User: The target is a helix-turn-helix protein from Sphingobacteriaceae.

Target sequence: MTNATGLKIKAIAANIRNKREKKNYTQEYLAYKLSISQNAYSKIELGYTKITLERLFQIAEILEVDAVSLINSD

Starting nanobody, numbered sequentially along the chain: QVQLQESGGGLVQAGGSLRLSCAASGRTFSIYDMGWFRQAPGTEREFVAAIIVIDGKRYYADSVKGRFTISIDKAKNTVYLQMNSLKPEDTAVYYCAADRGKSPANGLNYWGQGTQVTVSS

Structure prediction before any mutation:
Amino acid sequence: MTNATGLKIKAIAANIRNKREKKNYTQEYLAYKLSISQNAYSKIELGYTKITLERLFQIAEILEVDAVSLINSD
Amino acid sequence: QVQLQESGGGLVQAGGSLRLSCAASGRTFSIYDMGWFRQAPGTEREFVAAIIVIDGKRYYADSVKGRFTISIDKAKNTVYLQMNSLKPEDTAVYYCAADRGKSPANGLNYWGQGTQVTVSS
């Protein structure tokens, strides 16, 4: 059973994955740009790892999207 | 601070090959990676390939693996994209990009003007 905050975190992780795939980036390349391992990056997209606001903005900058679009879970 | 000039685009039949070039000038000593992106009309710009300057590690979008090869000539500050087995789906404006910082928060992205690649059936 996941509370409302946990559901939002999983939705943000899914939004990140969807935008990366739409723009044809690999997880490997995004991990390189973020200076983390591919395994660590994969955990972000699976919602296994809490991410900081700083990390969220870095991901948005790489993906060339507004960070609000990653947060919005319609 | 860094200027990128692309060349080598054009019209080619499906199954054909093209080689794109991107010459970097200016403060090139600070470039960490270089890459190629593409944009077809009505779509978002998408990643194609990248190469890390210091160690030559290459990254490819899954859609081009096995068909496209990125390489670099450090003496000329030039990155290349060899495109083989071209398909109509590869039709796009191809952009060269360079990134001075490894972290997006610290780096500036530089982009070329784009070169049109058209693959006819």

Reply: Nothing here comes from an assay; every structure and every effect on binding is a model's prediction.

User: Does a variant with Y59L in CDR2 and S103K in CDR3 lose or gain affinity relative to the starting design, our baseline?

Reply: It loses predicted affinity. In the baseline, the binder's Tyr59 lies against the target's Glu28, Tyr29 and Tyr32, while Ser103 only grazes the target. Leucine lacks tyrosine's broad ring, which may matter, but the variant cannot be placed reliably and either replacement could be responsible.

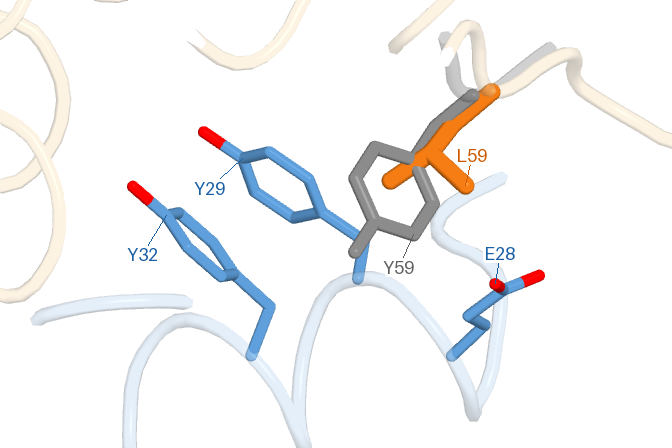
Y59L beside target Glu28, Tyr29 and Tyr32, with the old side chain gray, the new one orange and target residues blue. In every panel, a dashed line is a polar contact in that particular model; a bond that most other predictions lack is treated as absent in the text.

User: In which direction does K102E, in CDR3, push binding?

Reply: Sharply downward, in the prediction. The binder's Lys102 rests against the target's Tyr32, and with glutamate no dependable binding mode emerges. A shorter chain of opposite charge may be a poor partner for that ring.

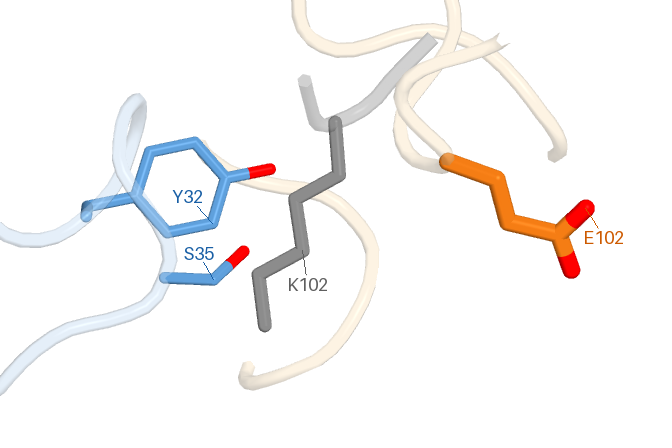
K102E laid onto the baseline pose, with target Tyr32 and Ser35.

User: Up, down, or flat: binding after D33H in CDR1 and D99W in CDR3?

Reply: Predicted binding is far down. Both binder aspartates form salt bridges with the target's Lys33, and Asp33 also hydrogen-bonds to the target's Tyr32. The variant has no clear placement, plausibly because bulky rings replace the negative charges around that lysine.

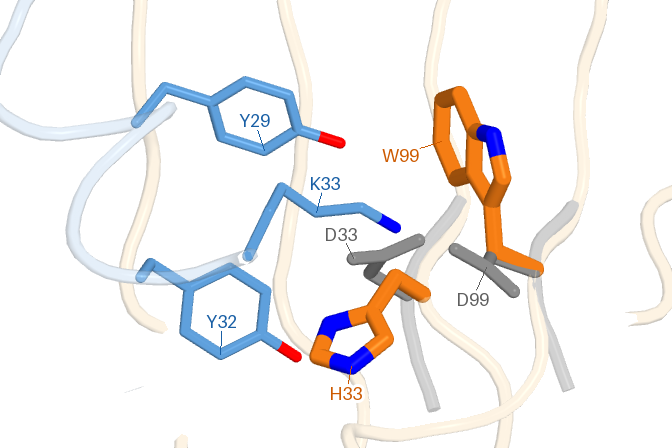
D33H and D99W laid onto the baseline pose, with target Tyr29, Tyr32 and Lys33.

User: Quick sanity check on I52F in CDR2 with P104Y in CDR3: gain, loss, or wash?

Reply: A large predicted loss. The binder's Ile52 meets the target's Tyr32, and Pro104 sits against the target's Glu61 and Ile62. The aromatic replacements might crowd these sites or reshape CDR3, but the variant's pose is too uncertain to tell.

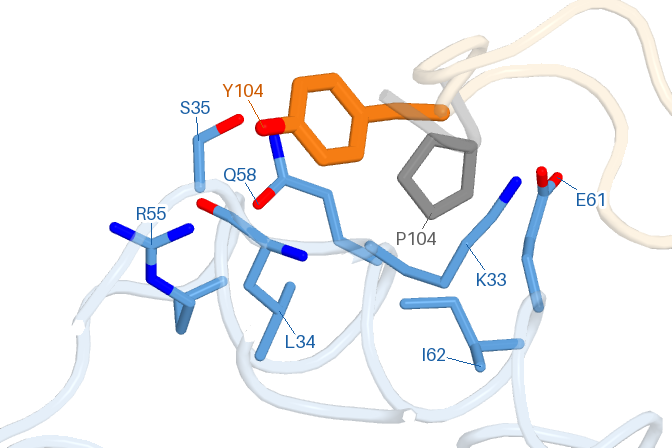
P104Y with target residues including Lys33, Gln58, Glu61 and Ile62.

User: Does the A105L variant, changed in CDR3, lose or gain affinity?

Reply: Neither, by the prediction. The binder's Ala105 just brushes the target's Glu61, whereas leucine leans on the target's Gln58, as Pro104 now does too. The binder's Glu46 loses its hydrogen bond to target Asn24, so the changes may offset each other. The baseline is still the starting design.

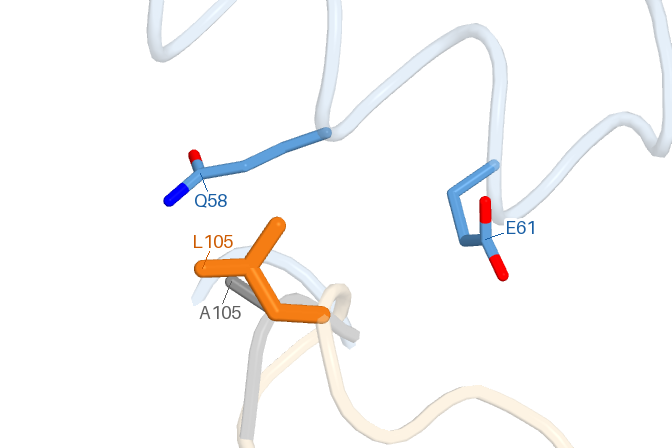
A105L with target Gln58 and Glu61.

User: Which way does N109R, late in CDR3, push binding?

Reply: Strongly upward in the model, making this the new baseline. The binder's Asn109 has no lasting contact, but the longer, positive arginine hydrogen-bonds to the target's Tyr25 and forms a salt bridge with its Glu64. The binder's Phe47 and Lys102 also gain backbone hydrogen bonds, to target Asn24 and Lys33 respectively. These gains apparently outweigh arginine's closeness to the positive Lys33 and the loss of some framework contacts, including binder Arg45's own bridge to Glu64.

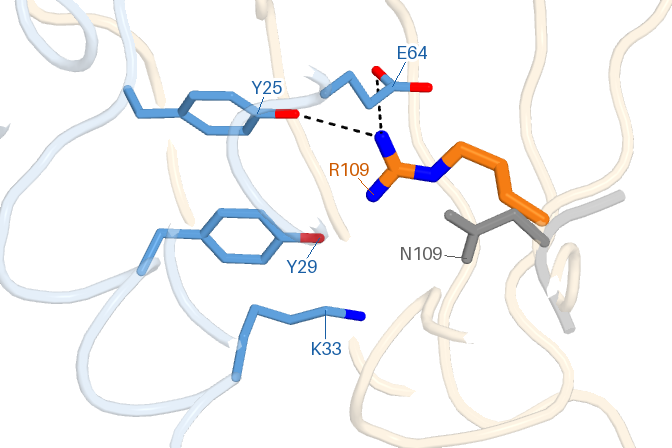
N109R with target Tyr25, Tyr29, Lys33 and Glu64.

User: Up, down, or flat: binding after D33F, in CDR1?

Reply: Far down, as computed, and the variant finds no trustworthy pose. Phenylalanine cannot reproduce the salt bridge from binder Asp33 to target Lys33. This replacement comes alone, so it shows that position 33 is sensitive in its own right, probably to lost charge, added bulk or both.

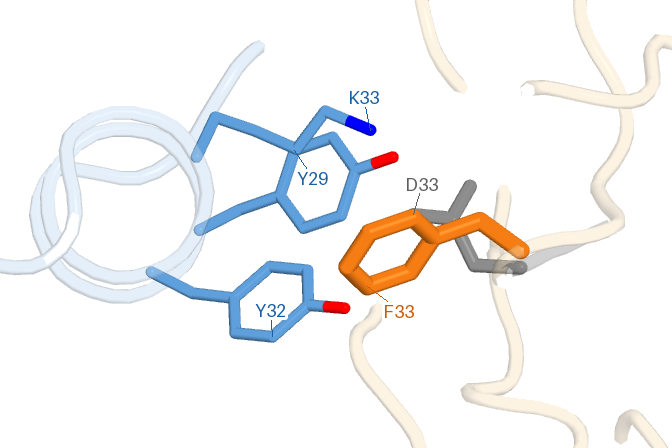
D33F laid onto the baseline pose, with target Tyr29, Tyr32 and Lys33.

User: Quick check on I54S, in CDR2: gain, loss, or wash?

Reply: A predicted wash, so Ile54 stays. Neither isoleucine nor serine holds a contact with the target here, which may be why the change in polarity matters little. Elsewhere, binder Asp33 regains its hydrogen bond to target Tyr32, while binder Ala105 slips off target Glu61.

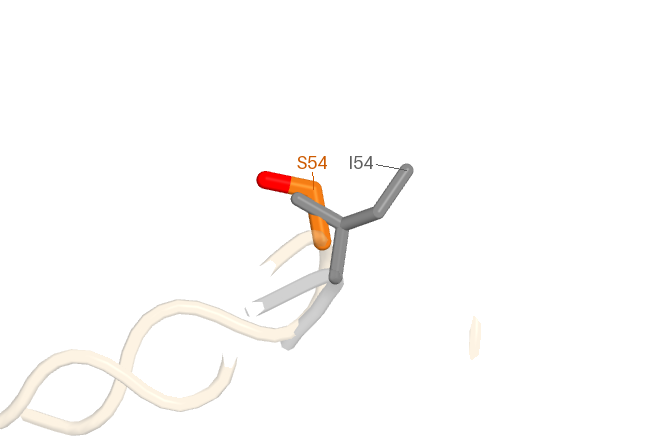
I54S, with no target residue close enough to draw.

User: Does N106I, in CDR3, lose or gain affinity against the baseline?

Reply: It loses affinity in the model. Neither side chain engages the target consistently, yet the binder's Lys102 gives up hydrogen bonds to target Lys33 and Ser35, and Ala105 leaves target Glu61. The effect looks indirect: branched isoleucine may disfavor a loop shape that asparagine allows.

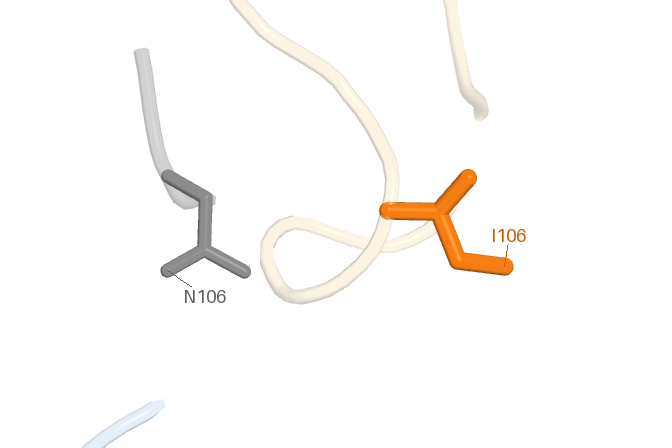
N106I, with the old binder laid onto the new pose and no target residue close enough to draw.

User: In which direction do K102H and R109V, both in CDR3, push binding?

Reply: Steeply downward, according to the prediction. The binder's Lys102 lies along target Tyr32 and Lys33 and hydrogen-bonds to Lys33 and Ser35, while Arg109 reaches target Tyr25 and Glu64. Neither histidine nor valine keeps a stable contact. Lost reach and positive charge are likely causes, though the damage cannot be divided between the replacements.

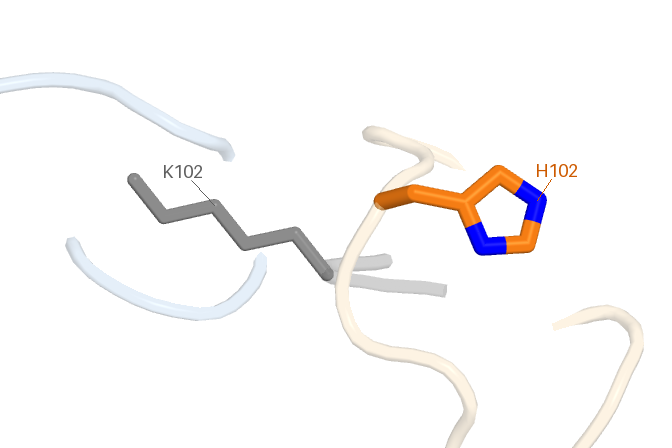
K102H, with the old binder laid onto the new pose and no target residue close enough to draw.

User: Up, down, or flat: binding after Y59A, in CDR2?

Reply: Modelled binding is far down. Alanine still touches the target's Glu28 and Tyr32 but no longer reaches Tyr29. The binder's Asp33 and Ala50 gain contact with Tyr32, yet its Phe47 loses backbone hydrogen bonds to target Lys23 and Asn24. The Tyr59 ring therefore seems both to cover the helix surface and to keep the nearby framework seated.

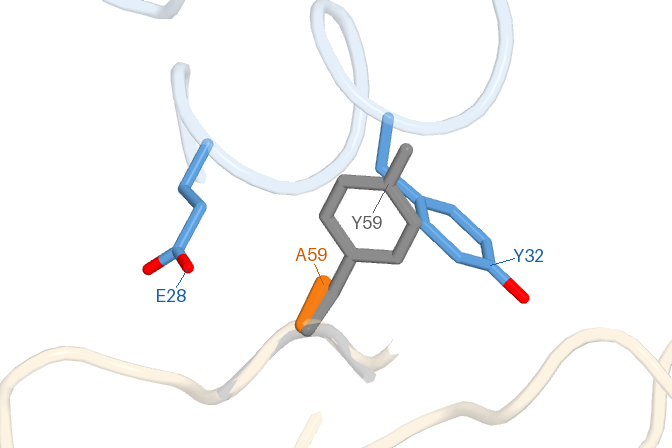
Y59A with target Glu28 and Tyr32, the old binder laid onto the new pose.

User: Sanity check on I52S in CDR2 with G107L in CDR3: gain, loss, or wash?

Reply: A predicted gain, and both replacements join the baseline. Binder Ser52 keeps isoleucine's contact with target Tyr32, and binder Asp33 now touches and hydrogen-bonds to that tyrosine. Where Gly107 offers no side chain, leucine lays a nonpolar one against target Glu61 and Ile62. Binder Lys102 loses its hydrogen bonds to target Lys33 and Ser35. The added packing is a plausible benefit, but neither replacement appears alone, so the credit belongs to the pair.

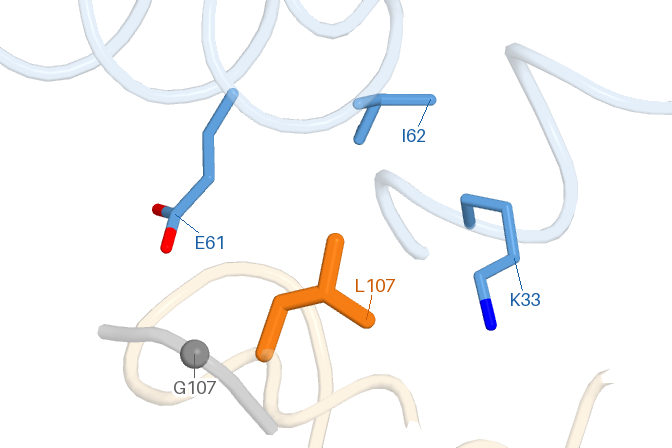
G107L with target Lys33, Glu61 and Ile62, the old binder laid onto the new pose.

User: Does the variant with D33V in CDR1 and D99E in CDR3 lose or gain affinity?

Reply: It loses a great deal of predicted affinity. Binder Glu99 preserves the salt bridge to target Lys33, but Val33 merely skims target Tyr29 and Tyr32, without aspartate's salt bridge or hydrogen bond. Binder Glu44 also loses its bridge to target Lys23. Given D33F, I suspect the valine, although the longer glutamate could contribute.

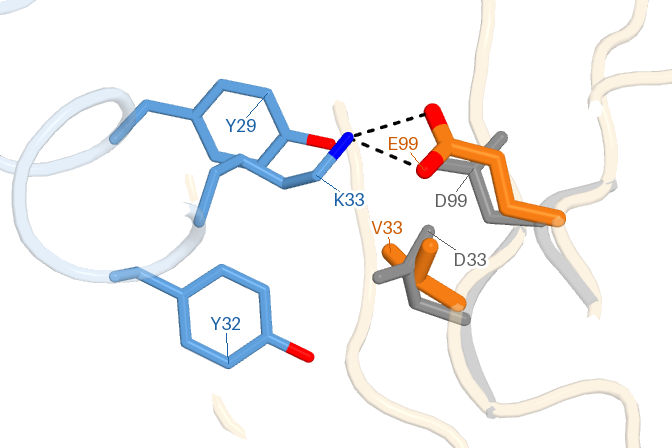
D33V and D99E with target Tyr29, Tyr32 and Lys33.

User: In which direction does R109H, in CDR3, push binding?

Reply: Downward, as modelled. In this baseline, binder Arg109 hydrogen-bonds to target Tyr25 and Tyr29, whereas histidine stays out of regular contact. The binder's Glu44 and Arg45 recover salt bridges to target Lys19 and Glu64, apparently without making up the difference. As with asparagine and valine here, the side chain seems too short.

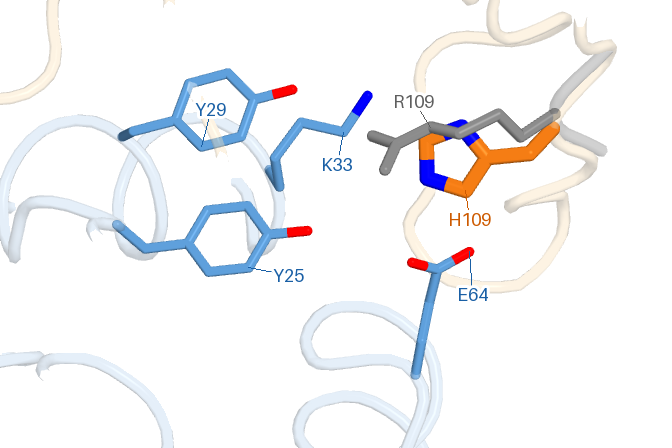
R109H with target Tyr25, Tyr29, Lys33 and Glu64.

User: Up, down, or flat: binding after S52N, in CDR2?

Reply: Flat in the prediction, so Ser52 stays. Asparagine keeps the contact with target Tyr32 and adds a hydrogen bond to it. That bond may do little more than repay the cost of taking a polar group out of water.

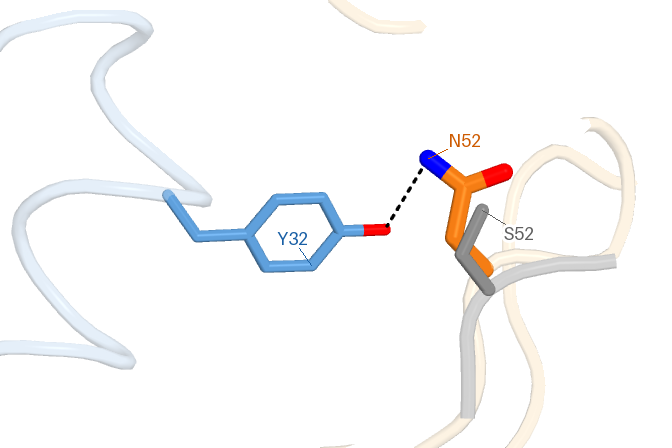
S52N with target Tyr32.

User: Quick check on D33N in CDR1 with Y59K in CDR2: gain, loss, or wash?

Reply: A heavy computed loss, with no convincing binding mode. Asparagine keeps roughly the shape of binder Asp33 but drops the charge facing target Lys33. Lysine removes the ring that covers target Glu28, Tyr29 and Tyr32. Each position has already proved sensitive alone, so either replacement might be enough.

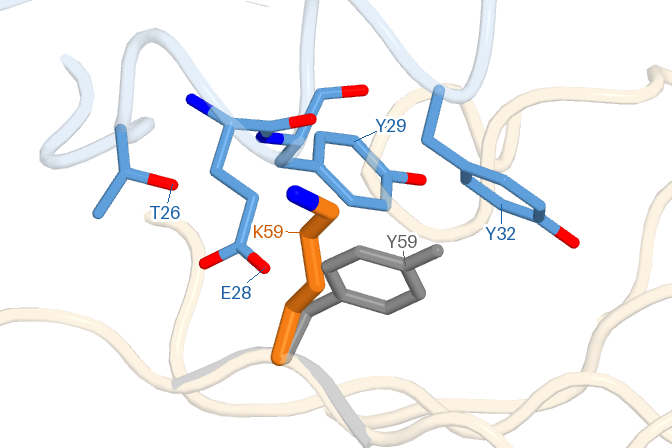
Y59K laid onto the baseline pose, with target Thr26, Glu28, Tyr29 and Tyr32.

User: Does the P104I variant, changed in CDR3, lose or gain affinity?

Reply: Neither gain nor loss is predicted, and proline stays. Binder Pro104 now rests against target Leu34 and Gln58, while isoleucine makes no persistent contact. The contacts alone do not explain the tie; perhaps proline's packing contributes little.

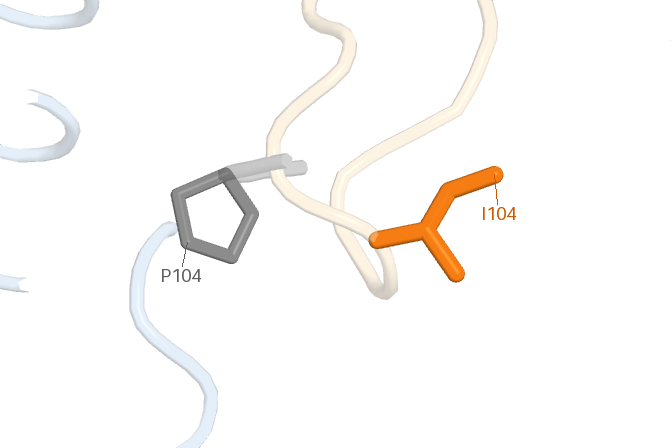
P104I, with the old binder laid onto the new pose and no target residue close enough to draw.

User: Which way does G101W, in CDR3, push binding?

Reply: Upward, by the prediction, and it is kept. Binder Gly101 has no regular contact, but tryptophan spreads across target Gln58, Glu61 and Ile62 and hydrogen-bonds to the backbone of target Lys33. A broad ring carrying a hydrogen-bond donor seems well suited to this partly polar surface. Binder Ser52 gains a hydrogen bond to target Tyr32, and Pro104 trades its packing for a backbone hydrogen bond to target Gln58, while Arg109 lets go of target Tyr29.

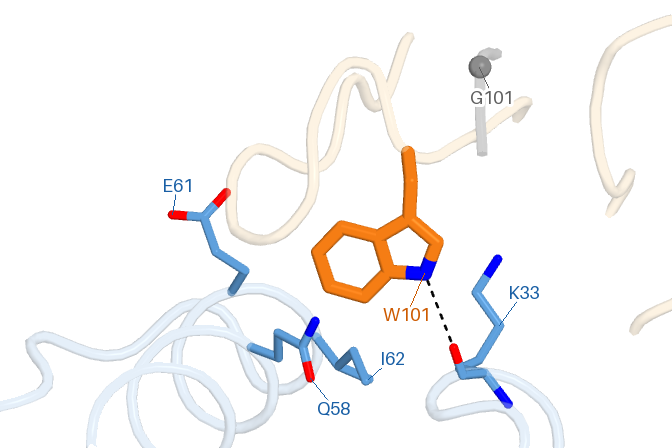
G101W with target Lys33, Gln58, Glu61 and Ile62, the old binder laid onto the new pose.

User: Which design is best overall?

Reply: The one combining I52S, G101W, G107L and N109R. Its predicted binding is far better than that of the start, and its interface is modelled with confidence.

Final sequence: QVQLQESGGGLVQAGGSLRLSCAASGRTFSIYDMGWFRQAPGTEREFVAAISVIDGKRYYADSVKGRFTISIDKAKNTVYLQMNSLKPEDTAVYYCAADRWKSPANLLRYWGQGTQVTVSS

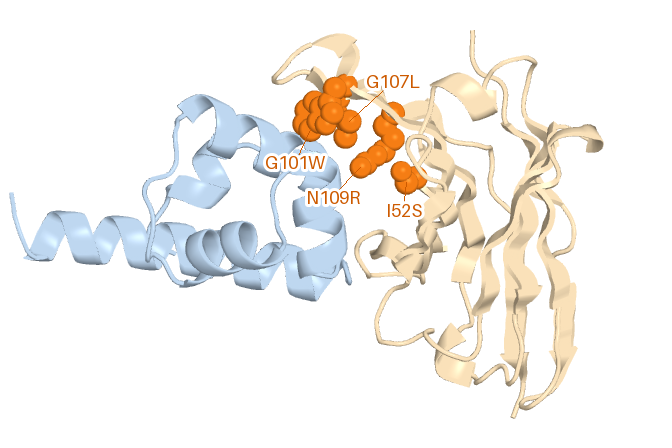
The whole final complex, with the target pale blue, the binder pale orange and side chains that differ from the start as orange spheres.

User: What does this target want from a binder?

Reply: Around the target helix bearing Glu28, Tyr29, Tyr32 and Lys33, the predictions favor complementary charge and aromatic cover. Binder Asp33 and Asp99 pair with Lys33, Lys57 pairs with Glu28, and the Tyr59 ring spans Glu28 and both tyrosines. Binder position 52 accommodates serine or asparagine beside Tyr32.

In CDR3, they favor side chains large enough to reach the target's Gln58, Glu61, Ile62 and Glu64: tryptophan at 101, arginine at 109 and leucine at 107, the last judged only alongside Ser52. In the final model, Arg109 forms a salt bridge with Glu64 and a hydrogen bond to the backbone of Ile62. The binder's framework Phe37, Glu44, Glu46 and Phe47 meet the target's stretch from Lys19 to Tyr25, though no variant tests them.

The predictions argue against removing the charge at binder position 33, giving up the ring at 59, shortening Arg109, reversing the charge of Lys102 or putting isoleucine at 106. Added bulk or an extra hydrogen bond is not enough by itself, as A105L and S52N suggest. The favored variants bring CDR3 into new contact with the target while keeping Asp33, Tyr59 and Asp99 in place.